# Side-chain recognition between a minibinder and a Dickeya NIPSNAP protein

The target was a NIPSNAP family protein from Dickeya.

Target sequence: MMSVFQLRTYTLKTAAAASQYAEIWYRHIESLKLFHIATHGVFRPQENDRQVVALVSYADGVDIQATTLAYMSSDAFHADMAGFEMAMIENVEETQLVALPASPLQ

Starting minibinder sequence: SKLEREAEKVIKKAKKLMEVFKKVVAEVDEEDKEESEEALEEFEEALEELKKNPGKKKTKLGIIMGMDKAENLIKRYEEKKKQ

In silico complex, binder last:
């Protein structure tokens, strides 16, 4: 059984929105735990000030699409997003990843 | 499937919100009419996409943003009505 990692790249309409969304990710780290989603890192790309990048993982066997839909529609998620217009999220890229045997993250 | 079950919960919530929003769109003042009508159209499209493609990432983002926009416009209408 293998955990599935996911690299999530959020592109925001403005740099200000990206900074605001980066702050929201501190709350997302905690709310994601309610859905058994672990956060391994949250980053700002040095070359793109409109992006926030997060590396998360799901337990083996989890229906990722169902879990993310449930999370995004949850009260916890909406509380995290208070004061932030969701329309400022222009795009979300999702890359599924499997850890290599020697990877420090497993 | 669990995806279908979760999508159905969202669909039910969205349908209830849309019924309220349609009434608000009919009653908003001229200033908000075009924005509200466009938001309703996009919300309706997003709901149909959720029914068809519940796992697609754009579908999930679309319905959540559609619901958020509708809630914000309802709130704006309610605030203006108090005045």
């Amino acid at each position: 059984m293998m955990s599935v990692f996911q690299l999530r790249t959020y592109t925001l309409k403005t740099a200000a929105a990206a900074s605001q969304y980066a702050e929201i990710w501190y709350r997302h780290i905690e709310s994601l735990k309610l859905f058994h989603i672990a956060t391994h890192g949250v980053f700002r790309p040095q070359e793109n000030d409109r992006q926030v990048v997060a590396l998360v993982s799901y337990a083996d066997g989890v229906d990722i699409q169902a879990t993310t839909l449930a999370y995004m529609s949850s009260d916890a998620f909406h509380a995290d997003m208070a004061g932030f217009e969701m329309a400022m999220i222009e795009n979300v890229e999702e890359t599924q990843l499997v850890a290599l045997p020697a990877s420090p993250l497993q | 499937s669990k995806l279908e079950r979760e999508a159905e919960k969202v669909i039910k919530k969205a349908k209830k919100l849309m019924e309220v929003f349609k009434k608000v769109v009919a009653e908003v003042d001229e200033e908000d009419k075009e924005e509200s009508e466009e938001a309703l159209e996009e919300f309706e499209e997003a709901l149909e996409e959720l029914k068809k493609n519940p796992g697609k990432k754009k579908t999930k983002l679309g319905i959540i943003m559609g619901m958020d926009k509708a809630e914000n416009l309802i709130k704006r209408y309610e605030e203006k009505k108090k005045q």

Every structure and binding outcome here is a prediction from a modelled interface, not a measurement.

## The nonpolar face and its border

The first variant combined V10->H in the binder's first helix with M65->E in its third. Relative to the starting design, which served as the parent, the pair made a far poorer predicted binder. In the parent, V10 had rested against target L69, and M65 against target M86 and A87. The variant could not be placed on the target with confidence. Either polar replacement may have spoiled a nonpolar contact, but their effects could not be separated.

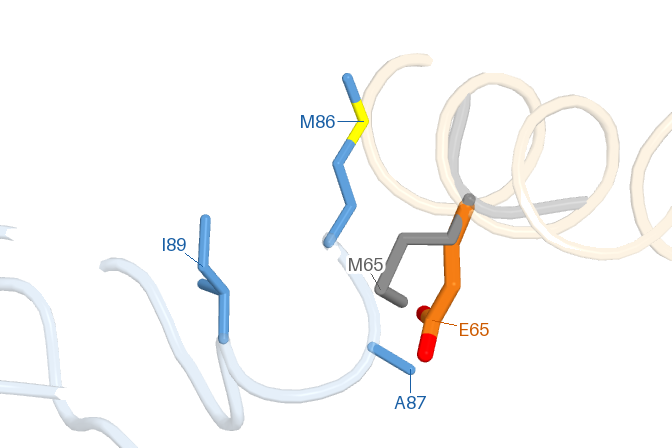
Binder M65->E, overlaid on the parent's pose near target M86, A87 and I89, with the old side chain gray, the new one orange and target residues blue. Dashes in these pictures mark polar contacts in a single prediction; only those that persist from model to model count as bonds in the text.

The binder with L50->A, in the second helix, was predicted to be a much weaker hit than the parent, and no reliable bound arrangement emerged. L50 had only grazed target L69, too little contact to explain the loss. The leucine may instead have braced the binder's own helices, a role for which alanine would be too small.

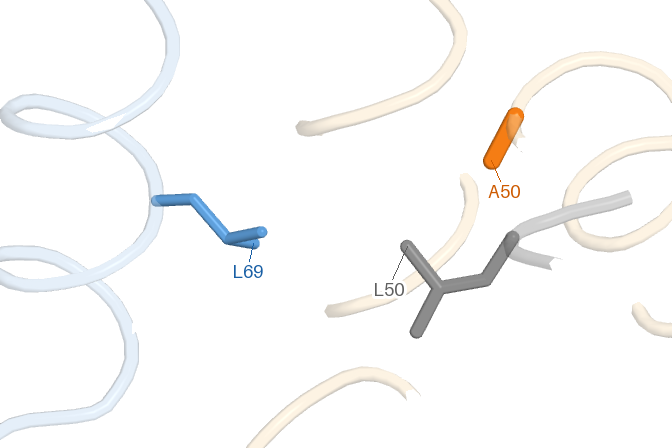
Binder L50->A beside target L69.

By the model's reckoning, the I64->N variant, altered in the third helix, was a far weaker binder than the parent. Binder I64 had lain against target M72 and S73, whereas the variant had no dependable binding mode. Asparagine is close to isoleucine in size, but its amide is costly to bury without hydrogen-bond partners, which suggested that this site preferred a nonpolar group.

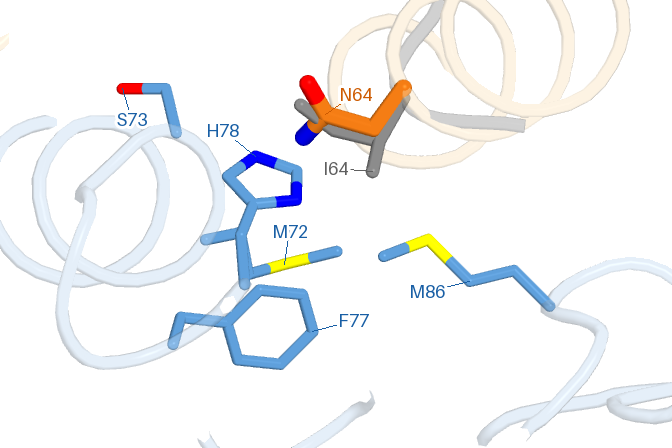
Binder I64->N, overlaid on the parent's pose among target M72, S73, F77, H78 and M86.

For M65->K, the predicted binding verdict was a large improvement. Binder M65 had touched target M86 and A87. Lysine kept the M86 contact and added a hydrogen bond to the backbone of target I89, while binder K60 settled against target T68. Lysine probably suited this target loop because its hydrocarbon stem could lie along methionine while its amino group reached a backbone carbonyl. This variant became the parent.

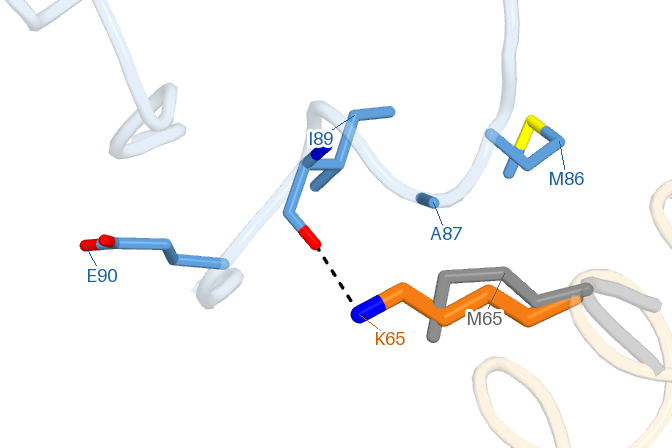
Binder M65->K beside target M86, A87, I89 and E90.

## The third helix and its neighbors

Relative to the new parent, E6->L in the first helix together with I64->N made a far poorer predicted binder. Binder E6 had touched target A70, and I64 had met target M72, S73 and M86. The variant's position on the target was too uncertain for contacts to be read. Since I64->N had already been damaging alone, it could account for the result, leaving the effect of E6->L unknown.

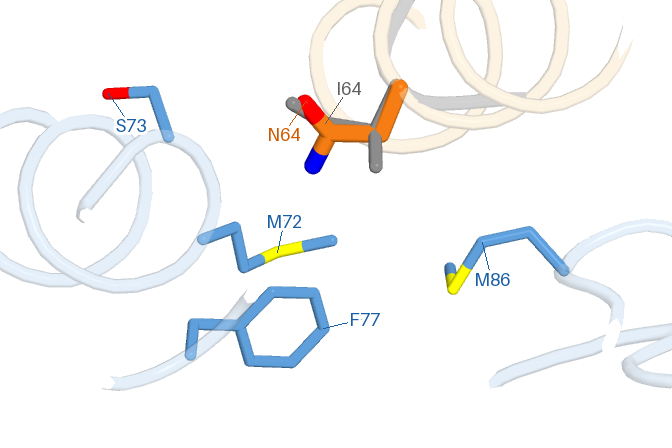
Binder I64->N, superimposed on the parent's pose near target M72, S73, F77 and M86.

The binder with I64->L and D68->G, both in the third helix, was computed to be a much weaker hit than the parent. L64 stayed against target M72 and M86 and exchanged S73 for F77. Binder D68 had leaned on target M86 and hydrogen-bonded to its backbone, but glycine made no lasting contact. That loss, along with glycine's tendency to loosen helices, was a plausible cause, although the pairing did not isolate it.

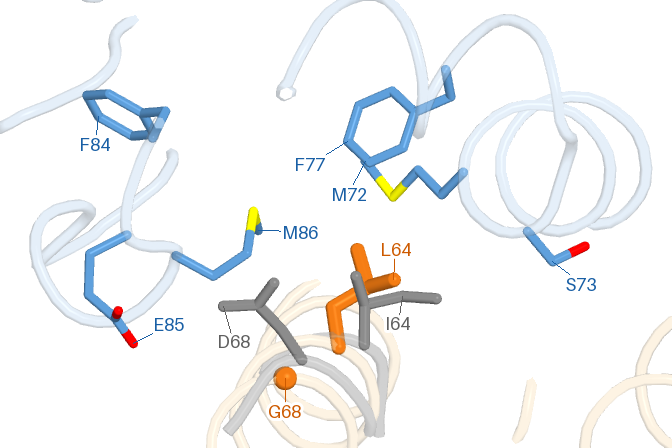
Binder I64->L and D68->G with target M72, S73, F77, F84, E85 and M86.

By the model's reckoning, the variant with K57->L and I64->F was a stronger binder than the parent. Early in the third helix, K57 had contacted target V92 and E94 and hydrogen-bonded to the V92 backbone. Leucine gave up that bond but kept both neighbors, reached target R8, and bonded to E94 through its own backbone. Binder F64 retained target M72, S73 and M86 and extended to L69. Either replacement could have helped by burying more nonpolar surface, and both were carried forward in the new parent.

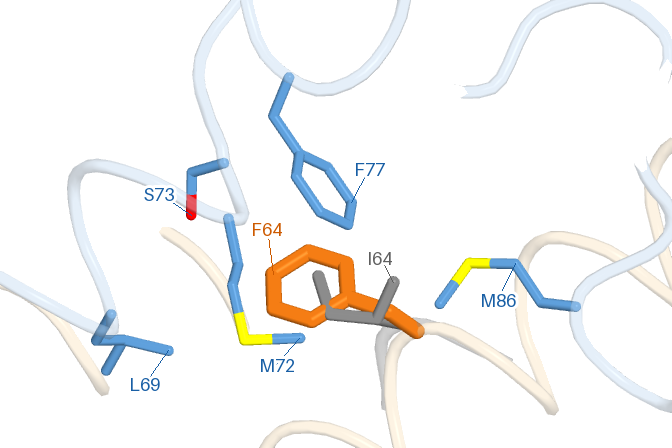
Binder I64->F among target L69, M72, S73, F77 and M86.

With E6->L and F64->L together, predicted binding worsened greatly. Binder position 6 moved from target L69 to A66 and A70. At position 64, leucine kept target M72 and M86 but traded L69 and S73 for F77, and binder L61 parted from target V92. Both replaced positions had thus left target L69, which may have loosened the fit, but neither replacement could be blamed alone.

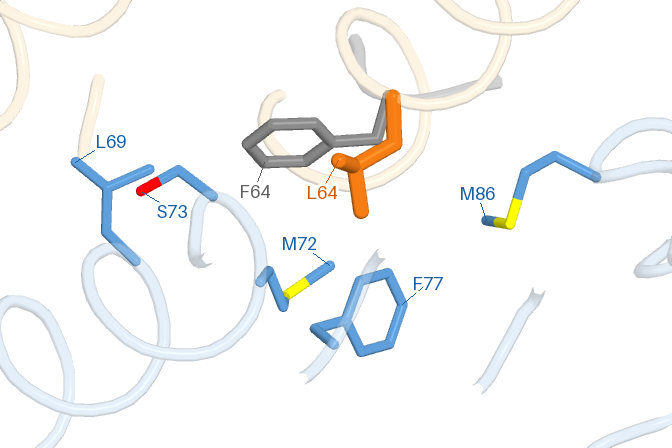
Binder F64->L among target L69, M72, S73, F77 and M86.

## Along the target helix and at the rim

Relative to the parent, K60->I in the third helix made an about equivalent predicted binder. K60 had hydrogen-bonded to the backbone of target Q65 and lain across L69 and M72. Isoleucine lost the bond but covered target T68 as well as those two, while binder F64 shifted from target L69 to H78. Extra packing apparently offset the lost polar interaction, and the parent was retained.

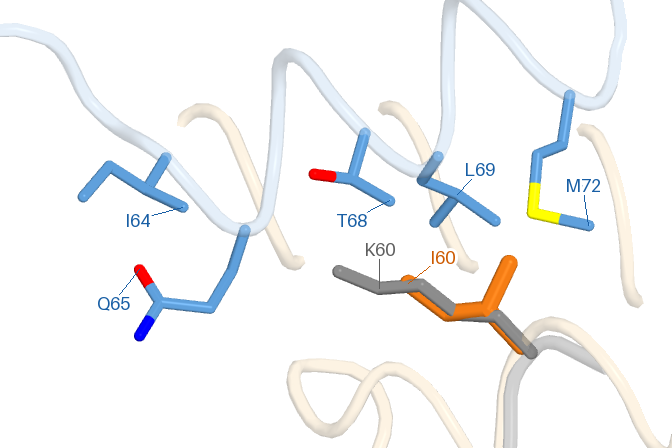
Binder K60->I beside target Q65, T68, L69 and M72.

The binder with E6->P was predicted to be a weaker hit than the parent. Proline kept the glutamate's contact with target L69 and added A66, but the surrounding interface shifted. Binder P54 and K60 came to rest on target Q65, whereas binder L3, L57 and F64 lost their packing against target Q65, E94 and L69, respectively. Proline lacks the backbone hydrogen that helices use for bonding, so it may have distorted the first helix.

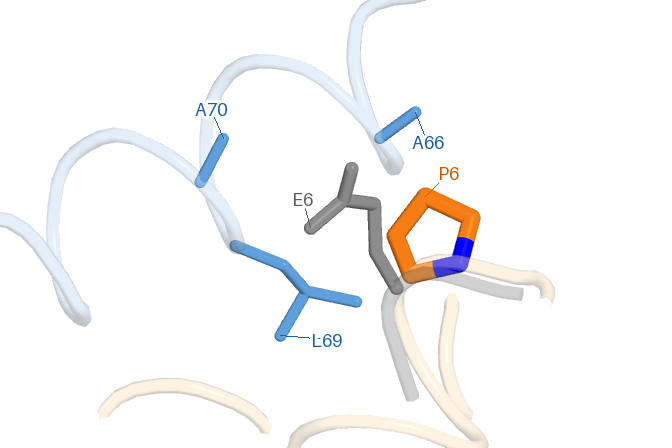
Binder E6->P beside target A66, L69 and A70.

By the model's reckoning, the variant with E4->K and K56->S was about as good a binder as the parent. Position 4, in the binder's first helix, had no persistent target partner with either charge. Position 56, in the loop before the third helix, merely brushed target E94 as either lysine or serine. Both seemed too peripheral to matter much, and neither replacement was kept.

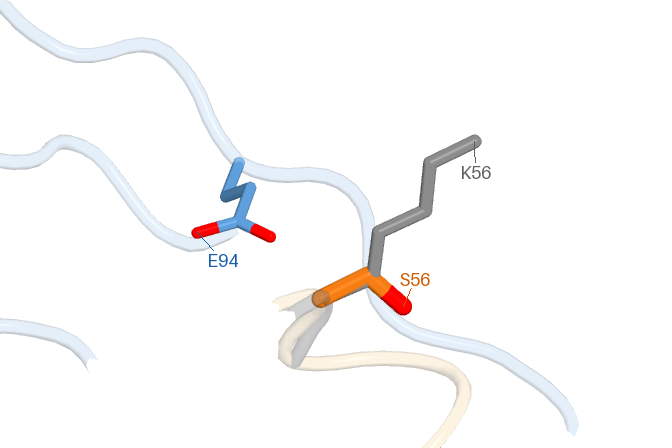
Binder K56->S near target E94.

## The methionine patch and its surroundings

For K58->H with F64->S, both in the third helix, the computed verdict was much worse binding. Binder K58 had skimmed target N91 and V92, and histidine held no stable contact. S64 still touched target M72 and M86 and formed hydrogen bonds to H78 and the M72 backbone, but lost L69 and S73. Even a new salt bridge from binder K13 to target D75 did not compensate. As with asparagine, a polar group at binder position 64 was the likelier cause, though K58->H may have contributed.

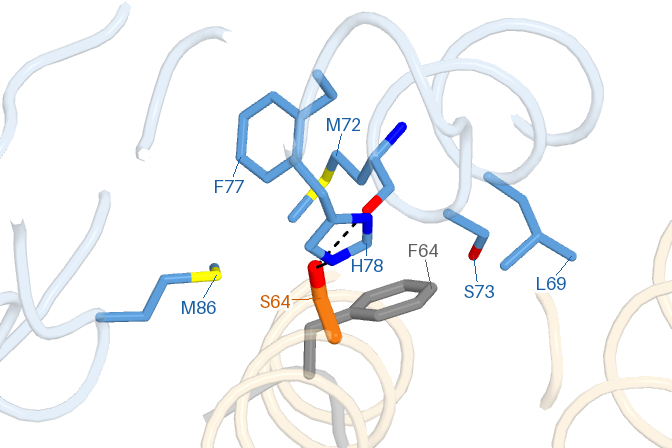
Binder F64->S among target L69, M72, S73, F77, H78 and M86.

Relative to the parent, F64->R with K65->Y made a far poorer predicted binder. Arginine hydrogen-bonded to the backbone of target S73 and reached F77, but left L69 and M72. Tyrosine lay against target M86 and A87 and bonded to E85 instead of the I89 backbone. Binder D68 also lost its hold on target M86. The new hydrogen bonds apparently could not repay the packing and backbone bonds surrendered, although each replacement's share was unresolved.

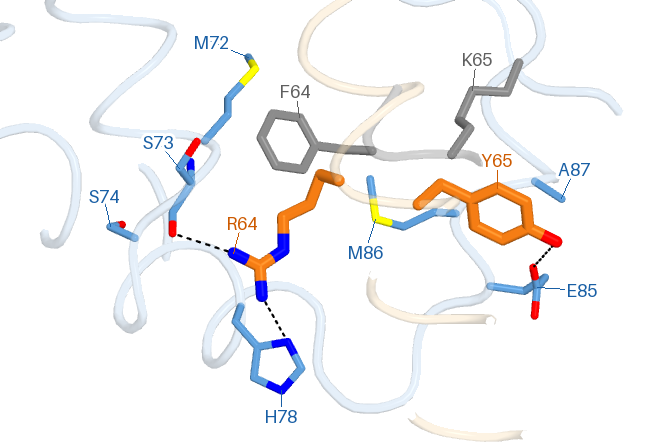
Binder F64->R and K65->Y with target M72, S73, H78, E85, M86 and A87.

The binder with A7->F in the first helix and G55->S in the loop was predicted to be a hit comparable to the parent. Both positions firmed up marginal contacts: F7 rested on target L69, and the S55 backbone hydrogen-bonded to target Q65. However, binder V10 and F64 both withdrew from target L69, so the new ring may simply have displaced other partners. The parent stayed unchanged.

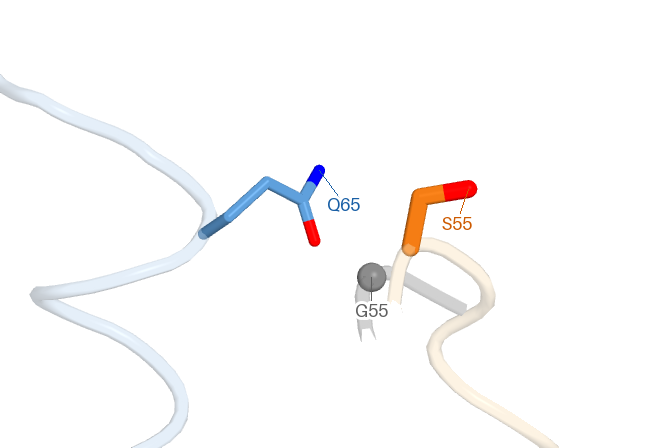
Binder G55->S beside target Q65.

By the model's reckoning, the K65->R variant was a weaker binder than the parent. Arginine preserved lysine's contact with target M86 and its bond to the I89 backbone, and also touched A87. Elsewhere, binder L57 gained target E93 and binder L61 lost target V92. These contacts did not clearly explain the decline, though the broader guanidinium group may have fitted the loop less comfortably.

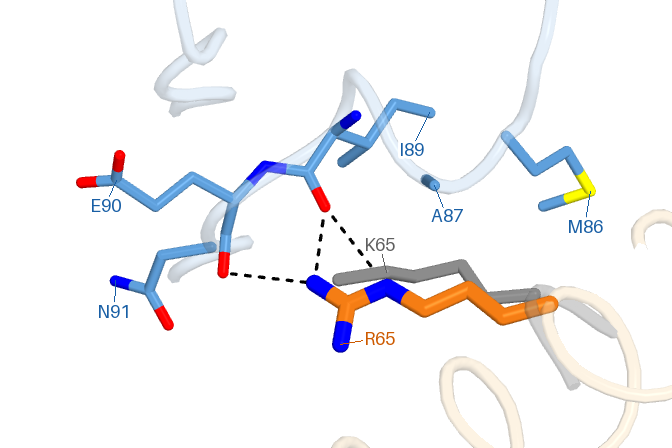
Binder K65->R beside target M86, A87, I89, E90 and N91.

With F64->L alone, predicted binding held about steady, and the parent was kept. Leucine again retained target M72 and M86 while exchanging L69 and S73 for F77, and binder L57 gained target M72. An aromatic ring therefore seemed dispensable here if a sizeable nonpolar group remained. The earlier loss with E6->L and F64->L could not be assigned to F64->L by itself.

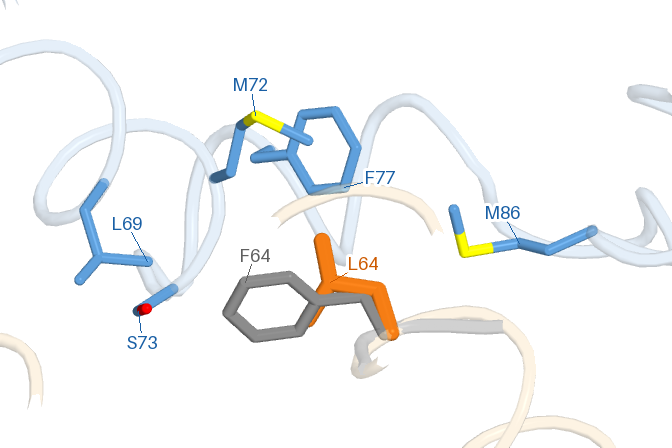
Binder F64->L with target L69, M72, S73, F77 and M86.

## The surface around target L69

Relative to the parent, E6->L with K60->I made a better predicted binder. Where E6 had touched only target L69, leucine spanned A66, L69 and A70. Binder I60 gave up lysine's bond to the target Q65 backbone and covered T68, L69 and M72. Binder L3 and L61 gained target L69 and M72, respectively, and binder K58 formed a salt bridge with target E93, although binder F64 left target L69.

Because K60->I alone had been neutral, the gain depended on E6->L, possibly through a continuous nonpolar surface shared with I60. Yet the same leucine had been harmful alongside L64 and K60, so its value depended on its neighbors. Both replacements were kept.

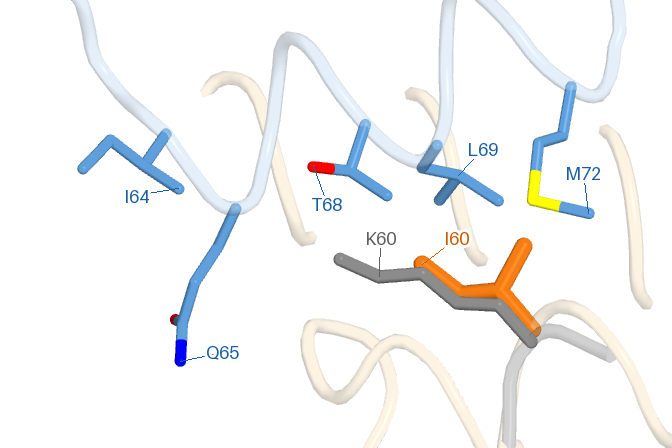
Binder K60->I with target Q65, T68, L69 and M72.

## The interface as a whole

The best design carried E6->L, K57->L, K60->I, I64->F and M65->K. It was predicted to bind far better than the starting design, and its interface was modelled with confidence.

Final minibinder sequence: SKLERLAEKVIKKAKKLMEVFKKVVAEVDEEDKEESEEALEEFEEALEELKKNPGKLKTILGIFKGMDKAENLIKRYEEKKKQ

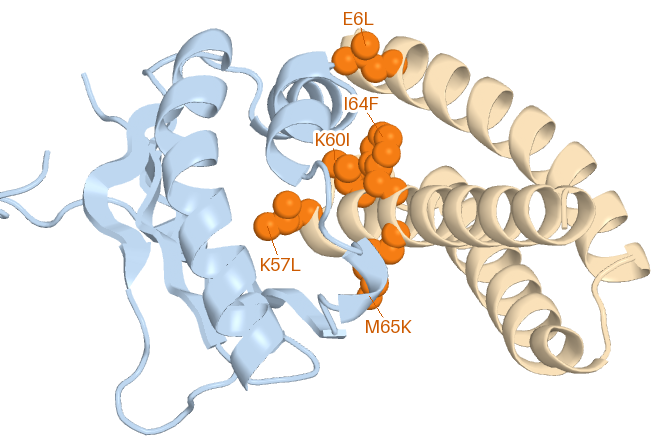
The whole final complex, with the target pale blue, the binder pale orange and side chains that differ from the start as orange spheres.

The predictions favored a largely nonpolar face on the binder's third helix, supported by its first. Binder L3, L6 and I60 covered the target helix around L69, L57 lay on the target strands at R8, V92 and E94, and L61 bridged target M72, I89 and V92. Binder position 64 called for a bulky hydrophobic residue against target M72 and M86, with phenylalanine the safer choice alongside L6. The favored polar groups had specific partners: binder K65 and D68 bonded to the target backbone at I89 and M86, and binder K58 met target N91 and E93.

Within the binder, the predictions disfavored asparagine at 64, arginine in place of lysine at 65, proline at 6 and alanine at 50. Serine or arginine at 64, glutamate or tyrosine at 65, histidine at 10 and glycine at 68 also looked best avoided, though each was seen only in a pair. Overall, the models favored nonpolar cover over target L69, M72 and M86, with hydrogen bonds placed at the edges of that patch.